A tryptophan set in a helix, among leucines, alanines and acidic side chains, is the landmark of this site on the PH domain-containing protein from Timquatrovirus. The binder is an antibody Fv. Nothing here is measured in the lab: structures and outcomes alike are computed predictions.

The target: MSDPDDDYTFCVYYEGQPVPGGPWQPYVAVAPSLADAEQWVELLAAAVDGNPYVRNLTVGYAPKLTWQPWPPGDG

The starting Fv: VH: QVQLVQSGPEVKKPGTSMKISCKASGFSFSRLLIQWVRQARGQRLEWIGWILIFNGDTNYAQKFQERVTITRDMSTSTAYMELSSLRSEDTAVYYCAAVTSKDSGMAYWGQGTLVTVSS VL: DIQMTQSPSSLSASVGDRVTITCRASQSVSNKLNWYQQKPGRAPKLLIYAASSLHSGVPSRFSGSGSGTDFTLTISSLQPEDFATYYCQQSLRMRSTFGQGTKLEIK

Predicted complex (target, then binder):
Amino acid sequence: MSDPDDDYTFCVYYEGQPVPGGPWQPYVAVAPSLADAEQWVELLAAAVDGNPYVRNLTVGYAPKLTWQPWPPGDG
Amino acid sequence: QVQLVQSGPEVKKPGTSMKISCKASGFSFSRLLIQWVRQARGQRLEWIGWILIFNGDTNYAQKFQERVTITRDMSTSTAYMELSSLRSEDTAVYYCAAVTSKDSGMAYWGQGTLVTVSS
Amino acid sequence: DIQMTQSPSSLSASVGDRVTITCRASQSVSNKLNWYQQKPGRAPKLLIYAASSLHSGVPSRFSGSGSGTDFTLTISSLQPEDFATYYCQQSLRMRSTFGQGTKLEIK
Repeated sequence: MSDPDDDYTFCVYYEGQPVPGGPWQPYVAVAPSLADAEQWVELLAAAVDGNPYVRNLTVGYAPKLTWQPWPPGDG
Repeated sequence: QVQLVQSGPEVKKPGTSMKISCKASGFSFSRLLIQWVRQARGQRLEWIGWILIFNGDTNYAQKFQERVTITRDMSTSTAYMELSSLRSEDTAVYYCAAVTSKDSGMAYWGQGTLVTVSS
Repeated sequence: DIQMTQSPSSLSASVGDRVTITCRASQSVSNKLNWYQQKPGRAPKLLIYAASSLHSGVPSRFSGSGSGTDFTLTISSLQPEDFATYYCQQSLRMRSTFGQGTKLEIK
């Protein structure tokens, strides 16, 4: 069984408008698992219901980081 | 099964501040929204505000907006509610309660903390 | 703030009676209405959420109905352990207000 948490890091993603009429800014909160991200998005969606300054709230994802020594190898 | 344990009763003088703790266990703390509610003797329940634990966002009832601060400490799984400029009418039992889903029922409650403000 | 008004303020009833308590909101709260039972010296206990959903472990004699501004809690056959104060709570946009309570007493 493939577990998405083995391959990906998950987050809460949304855009906010901190100044009315100003630019929209992205916000990211990295979660320890998909299940946490899903729960956080559910509660945040309820908390911001009807708030016109929040949009595009969703679970985001990215491949897990693979650390390599610095500086990059030359062979 | 969220368990919420609150700090003990307090006696305060008018004009001072009080701060109540609410320690959560039995559930991932970051998955909670913690609400604060008070009840003066013989009175209705009164909503104070909440904190969304994962990001620290707060929302306060208008009545308390100028005097309340709700915070959390991720390392101890504890939420706090501080009320300043205390008056005798702030005498009440203060409760924390946890919400675990979007349906927003307060299913899990602390045991309550009596705060007495005497002049 | 949305005002919540419960009716009646108090009520006397006998074991086995059907009891109805109402809650009215000053503006629509959709289905964002919860019901709580509170006994003296105890924290409130959730009975009904989302107007009509029964919370886990709550006896089926409790039911909720309504939407918008008018809501009802019904106890179909009153039991001795049901004597308590009952509160409605609206939670529209996560900003709660509570009704003044209905004290249910044994006749």

Binder residues carry HC or LC, for heavy or light chain, and are numbered sequentially along each chain. Residues without a prefix belong to the target.

That tryptophan is W40. At the start, HC S30 lies against it and hydrogen-bonds to it through the binder's backbone, while HC F54 nestles among W40, L44 and the strand residues V12 and A29. HC L52 covers L43 and L44. On the polar side, HC R31 forms a salt bridge with D36, the backbones of HC R31 and HC T100 bond to Q39, and that of HC K102 bonds to E42. Farther along, HC W50 meets A47, LC M94 meets A46 and A47, and LC R93 bonds to the backbone of D49.

The first variant pairs HC L32->I in CDR-H1 with HC V99->M in CDR-H3, and it ranks better than the start. Both positions only graze L43, before and after, and LC R93 loses its bond to D49, so the contacts do not explain the gain. Neither mutation can be credited alone, and both go into the running best.

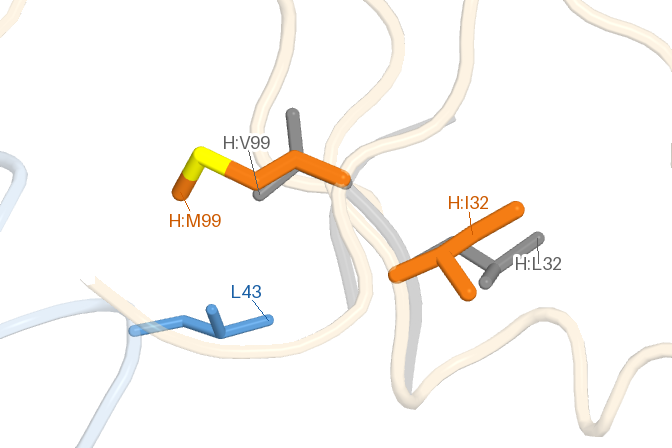
HC L32->I and HC V99->M beside L43, with old side chains gray, new ones orange and target residues blue. Here and below, any dashes link polar atoms that lie close in one sampled model; the discussion ignores those that don't recur across predictions.

With HC M106->L, in CDR-H3, predicted binding is essentially unchanged. Neither side chain makes steady contact with the target, and both are similarly sized hydrophobes. The running best keeps its methionine.

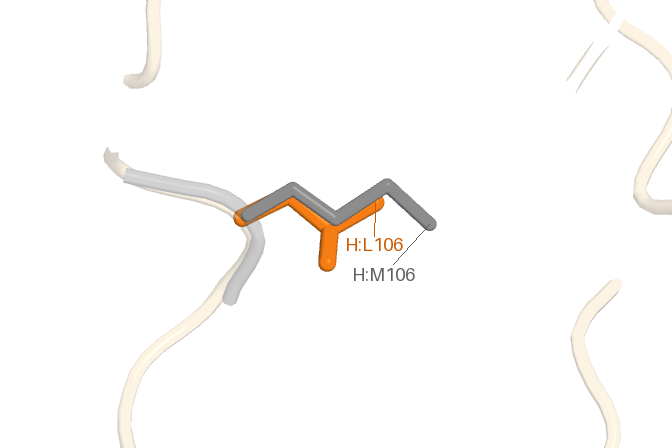
HC M106->L, with no target residue near enough to draw.

HC R31->K together with HC L52->M is predicted to diminish binding sharply. The arginine had rested on A35 and Q39 while pairing with D36, and the CDR-H2 leucine had covered L43 and L44. The variant cannot be placed on the target with confidence. Lysine keeps the charge but lacks the flat guanidinium, and methionine trades a branched shape for a flexible one; either could be responsible.

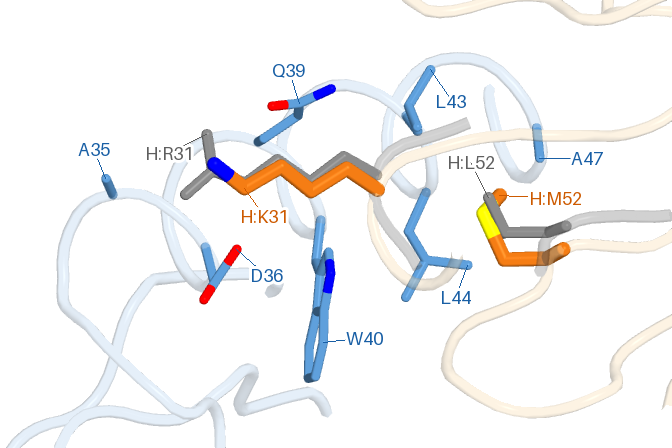
HC R31->K and HC L52->M with A35, D36, Q39, W40, L43, L44 and A47.

Combining HC S30->G with LC R93->H gives a variant that ranks far worse. In the running best, the serine bonds to W40 through its hydroxyl as well as its backbone, whereas the CDR-L3 arginine only brushes D49 and G50. No reliable pose emerges. Glycine removes the hydroxyl and may loosen CDR-H1, making it the likelier cause, though the two mutations are not separated.

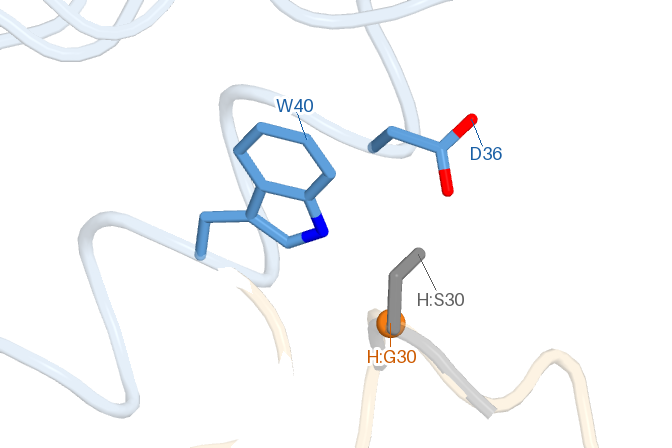
HC S30->G near D36 and W40.

Next come HC L52->R and HC M99->S, and predicted affinity is much lower. The model finds no convincing way to dock this variant. A charged arginine would face the nonpolar L43 and L44, plausibly a poor match, while serine shortens a side chain that only just reached L43.

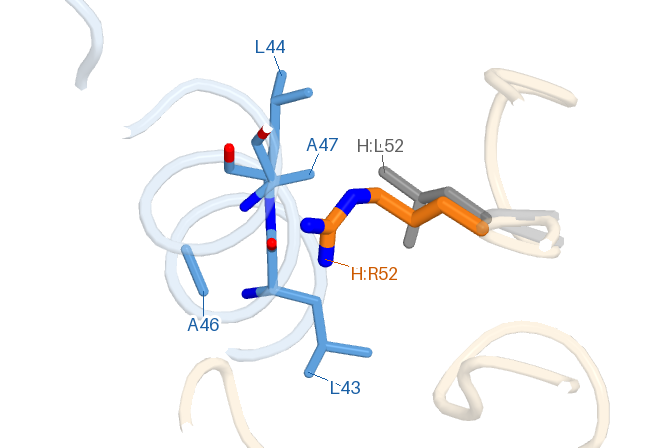
HC L52->R, laid onto the earlier design's pose, with L43, L44, A46 and A47.

HC T100->N with HC S101->W, neighbours in CDR-H3, makes the Fv far less likely to bind, by the model. The threonine's backbone had bonded to Q39, and the serine had sat lightly against Q39, E42 and L43. The new arrangement is too uncertain to read. An indole may be too large for that spot, but asparagine could also disturb the loop.

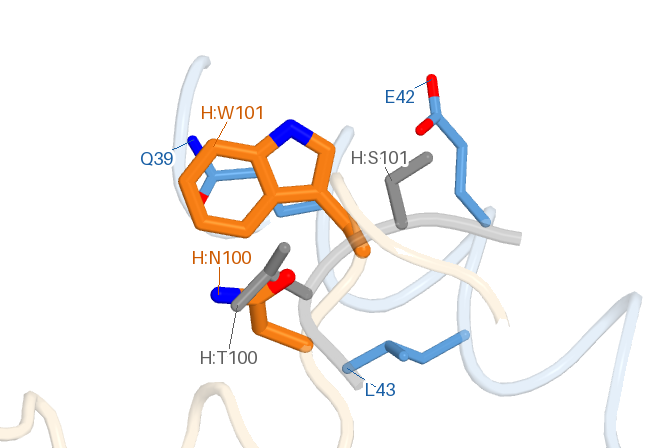
HC T100->N and HC S101->W with Q39, E42 and L43.

HC I32->S, on its own, ranks worse. Serine skims L43 just as isoleucine did, and the differences appear next door. HC S30 loses its side-chain bond to W40, and HC R31 loses its backbone bond to Q39, although it gains packing against D36. This suggests that a hydrophobic residue at HC 32 helps hold CDR-H1 in position.

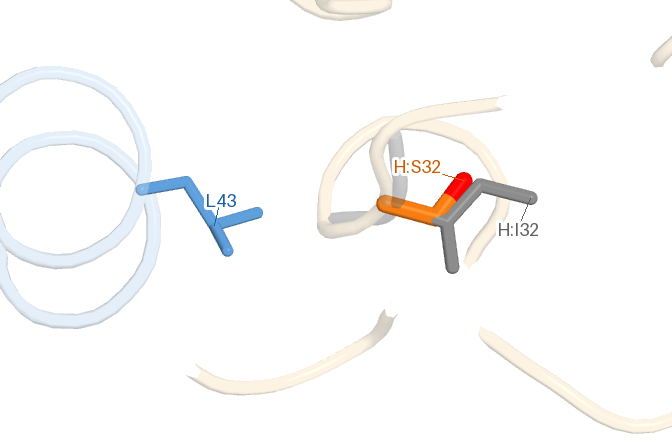
HC I32->S beside L43.

For HC L52->I, predicted binding is greatly reduced. Leucine packs against both L43 and L44, but isoleucine keeps only L44. HC F54 also comes off L44, the HC S30 hydroxyl lets go of W40, and HC K102 loses its bond to E42. The two side chains are isomers, so shape is the likely issue: branching closer to the backbone seems to change how the whole Fv sits on the helix.

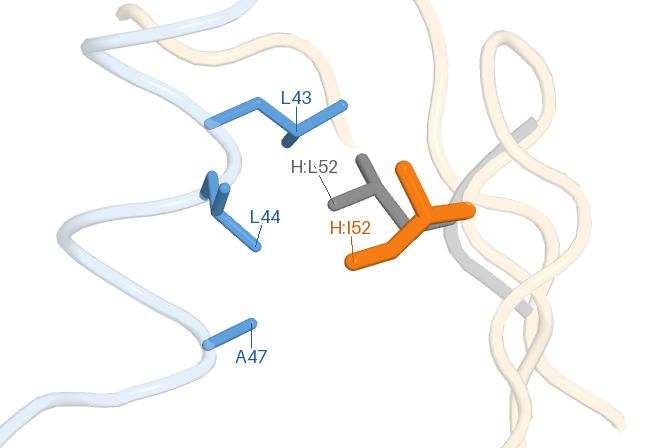
HC L52->I with L43, L44 and A47.

The mutation HC S30->W is predicted to diminish binding severely. The serine's packing and hydrogen bonds at W40 give way to a complex with no dependable pose. Presumably a second indole has no room there, and it cannot stand in for the small hydroxyl.

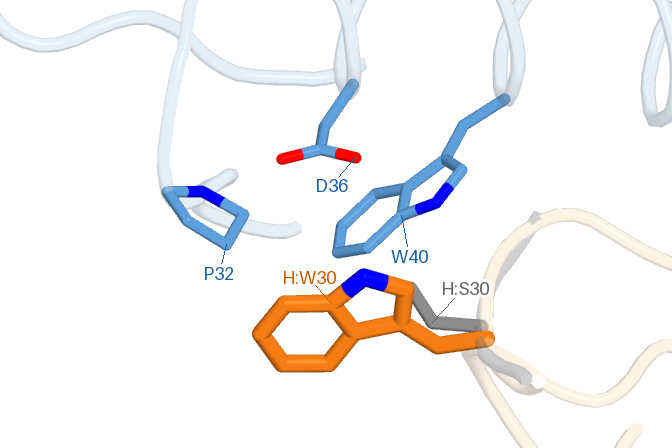
HC S30->W with P32, D36 and W40.

A variant carrying HC L52->V and HC T100->K ranks far worse. Valine leaves L43 and L44 altogether and merely grazes A47. Lysine preserves the backbone bond to Q39, but the adjacent bond from HC K102 to E42 is lost. Given the isoleucine result, the shorter, likewise beta-branched valine could be enough to explain this, though the lysine may contribute.

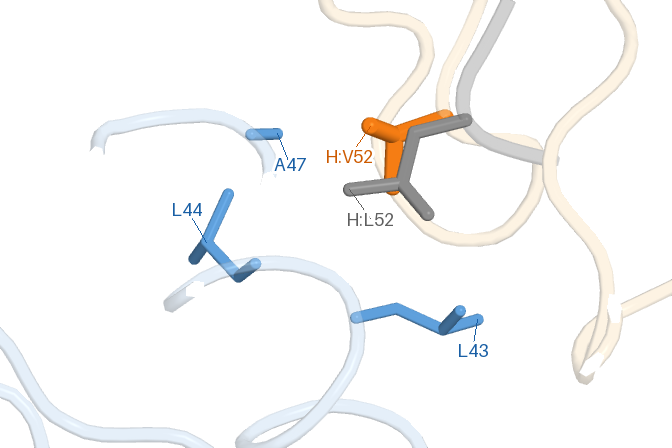
HC L52->V with L43, L44 and A47.

When HC L33->I accompanies HC F54->Y, predicted affinity is far lower. The CDR-H1 leucine had only a marginal contact with L43, while the CDR-H2 phenylalanine filled the space among V12, A29, W40 and L44. The variant's position on the target is uncertain. Burying a tyrosine hydroxyl in that nonpolar pocket could be costly, but the isoleucine is not ruled out.

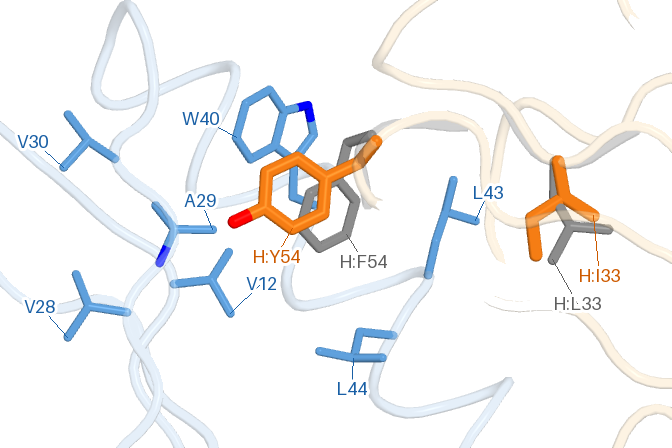
HC L33->I and HC F54->Y, laid onto the earlier design's pose, with V12, V28, A29, V30, W40, L43 and L44.

HC D57->M, in CDR-H2, together with HC M106->L is predicted to boost binding. The aspartate hardly reached L44, whereas methionine packs against both L44 and V48, and HC R31 adds packing on D36. HC 106 still has no steady target contact. Since that mutation was neutral alone, the gain probably comes from HC 57, where a flexible hydrophobe replaces a carboxylate beside a nonpolar patch. Both mutations join the running best.

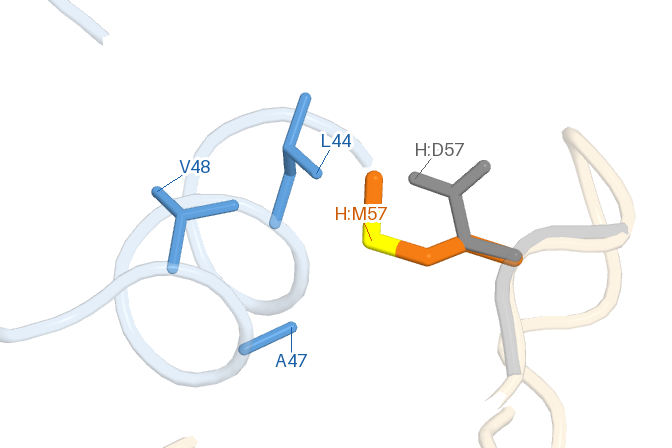
HC D57->M with L44, A47 and V48.

With HC G105->P, in CDR-H3, predicted binding is improved. Neither glycine nor proline touches the target consistently, but HC M99 now settles against L43. Proline restricts the backbone, so it may steady the loop in a shape that presents the methionine. It is carried forward into the running best.

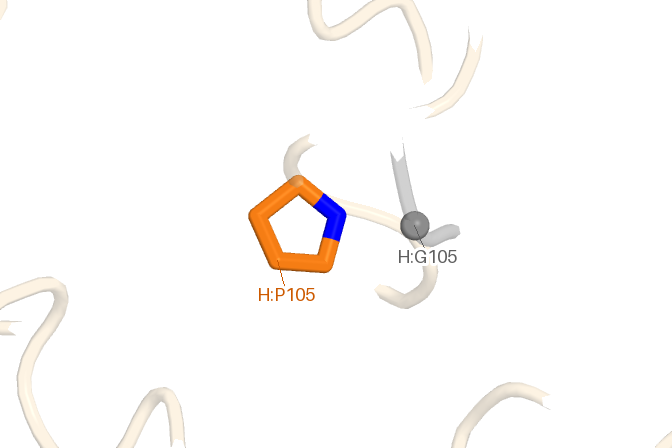
HC G105->P, with no target residue near enough to draw.

HC S30->K leaves the Fv less likely to bind, by the model. Lysine retains the backbone bond to W40 and still lies against it, but the side-chain hydrogen bond is gone. Glycine and tryptophan also lack the hydroxyl, so all the substitutions here are consistent with that bond mattering.

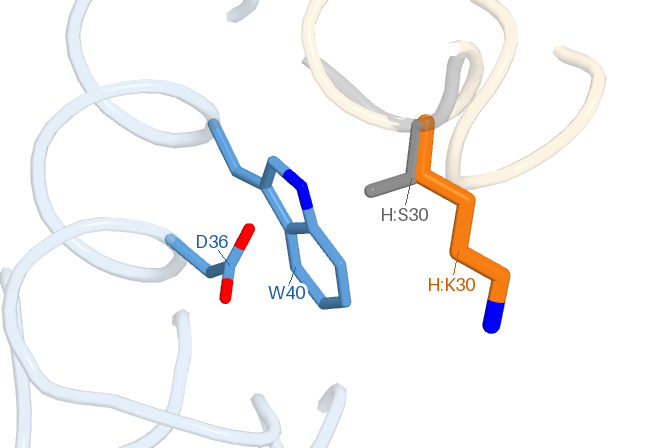
HC S30->K near D36 and W40.

The pair HC F54->V and HC K102->N ranks far worse. The phenylalanine had spanned V12, A29, W40 and L44, and the lysine had lain along E42, bonding through its backbone. No trustworthy pose remains. Valine is probably too small for the pocket, and asparagine removes a positive charge beside a glutamate, but their shares cannot be told apart.

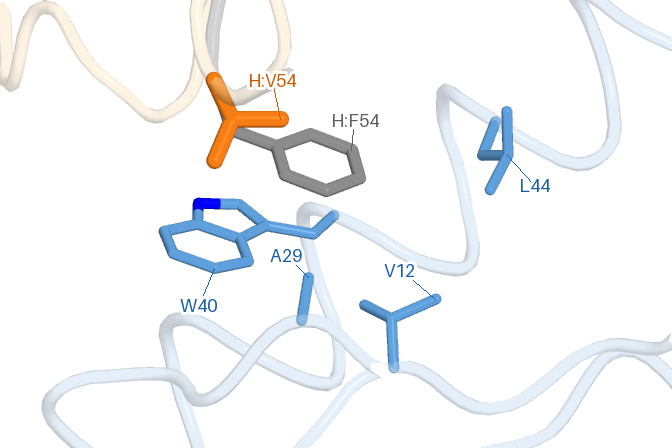
HC F54->V, laid onto the earlier design's pose, with V12, A29, W40 and L44.

The best design overall carries HC L32->I, HC D57->M, HC V99->M, HC G105->P and HC M106->L. It ranks far better than the start, and its predicted interface is confident.

Its sequence: VH: QVQLVQSGPEVKKPGTSMKISCKASGFSFSRILIQWVRQARGQRLEWIGWILIFNGMTNYAQKFQERVTITRDMSTSTAYMELSSLRSEDTAVYYCAAMTSKDSPLAYWGQGTLVTVSS VL: DIQMTQSPSSLSASVGDRVTITCRASQSVSNKLNWYQQKPGRAPKLLIYAASSLHSGVPSRFSGSGSGTDFTLTISSLQPEDFATYYCQQSLRMRSTFGQGTKLEIK

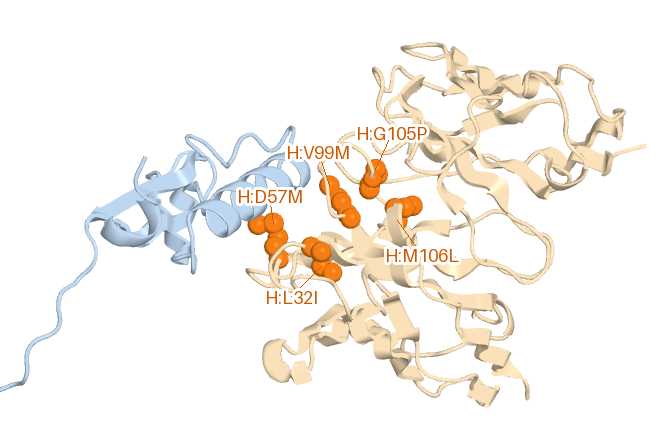
The whole final complex, with the target pale blue, the binder pale orange and side chains that differ from the start as orange spheres.

The predictions favor a closely fitted hydrophobic cover for the helix. That means leucine at HC 52 over L43 and L44, methionine at HC 57 reaching L44 and V48, and methionine at HC 99 against L43. Phenylalanine at HC 54 fills the pocket beside W40, though it was only ever changed alongside another residue. HC W50 and LC M94 cover A47 and A46, and LC R93 rests on D49 and G50.

Along the polar edge, the favored design keeps serine at HC 30 for W40, arginine at HC 31 for D36, and backbone bonds from HC R31 and HC T100 to Q39 and from HC K102 to E42. Behind these contacts, a hydrophobe at HC 32 and proline at HC 105 appear to support the loops. The predictions argue against beta-branching or charge at HC 52, an acid at HC 57, serine at HC 32, and added bulk or a lost hydroxyl at HC 30. At the centre of this site, even a conservative swap can carry a large predicted cost.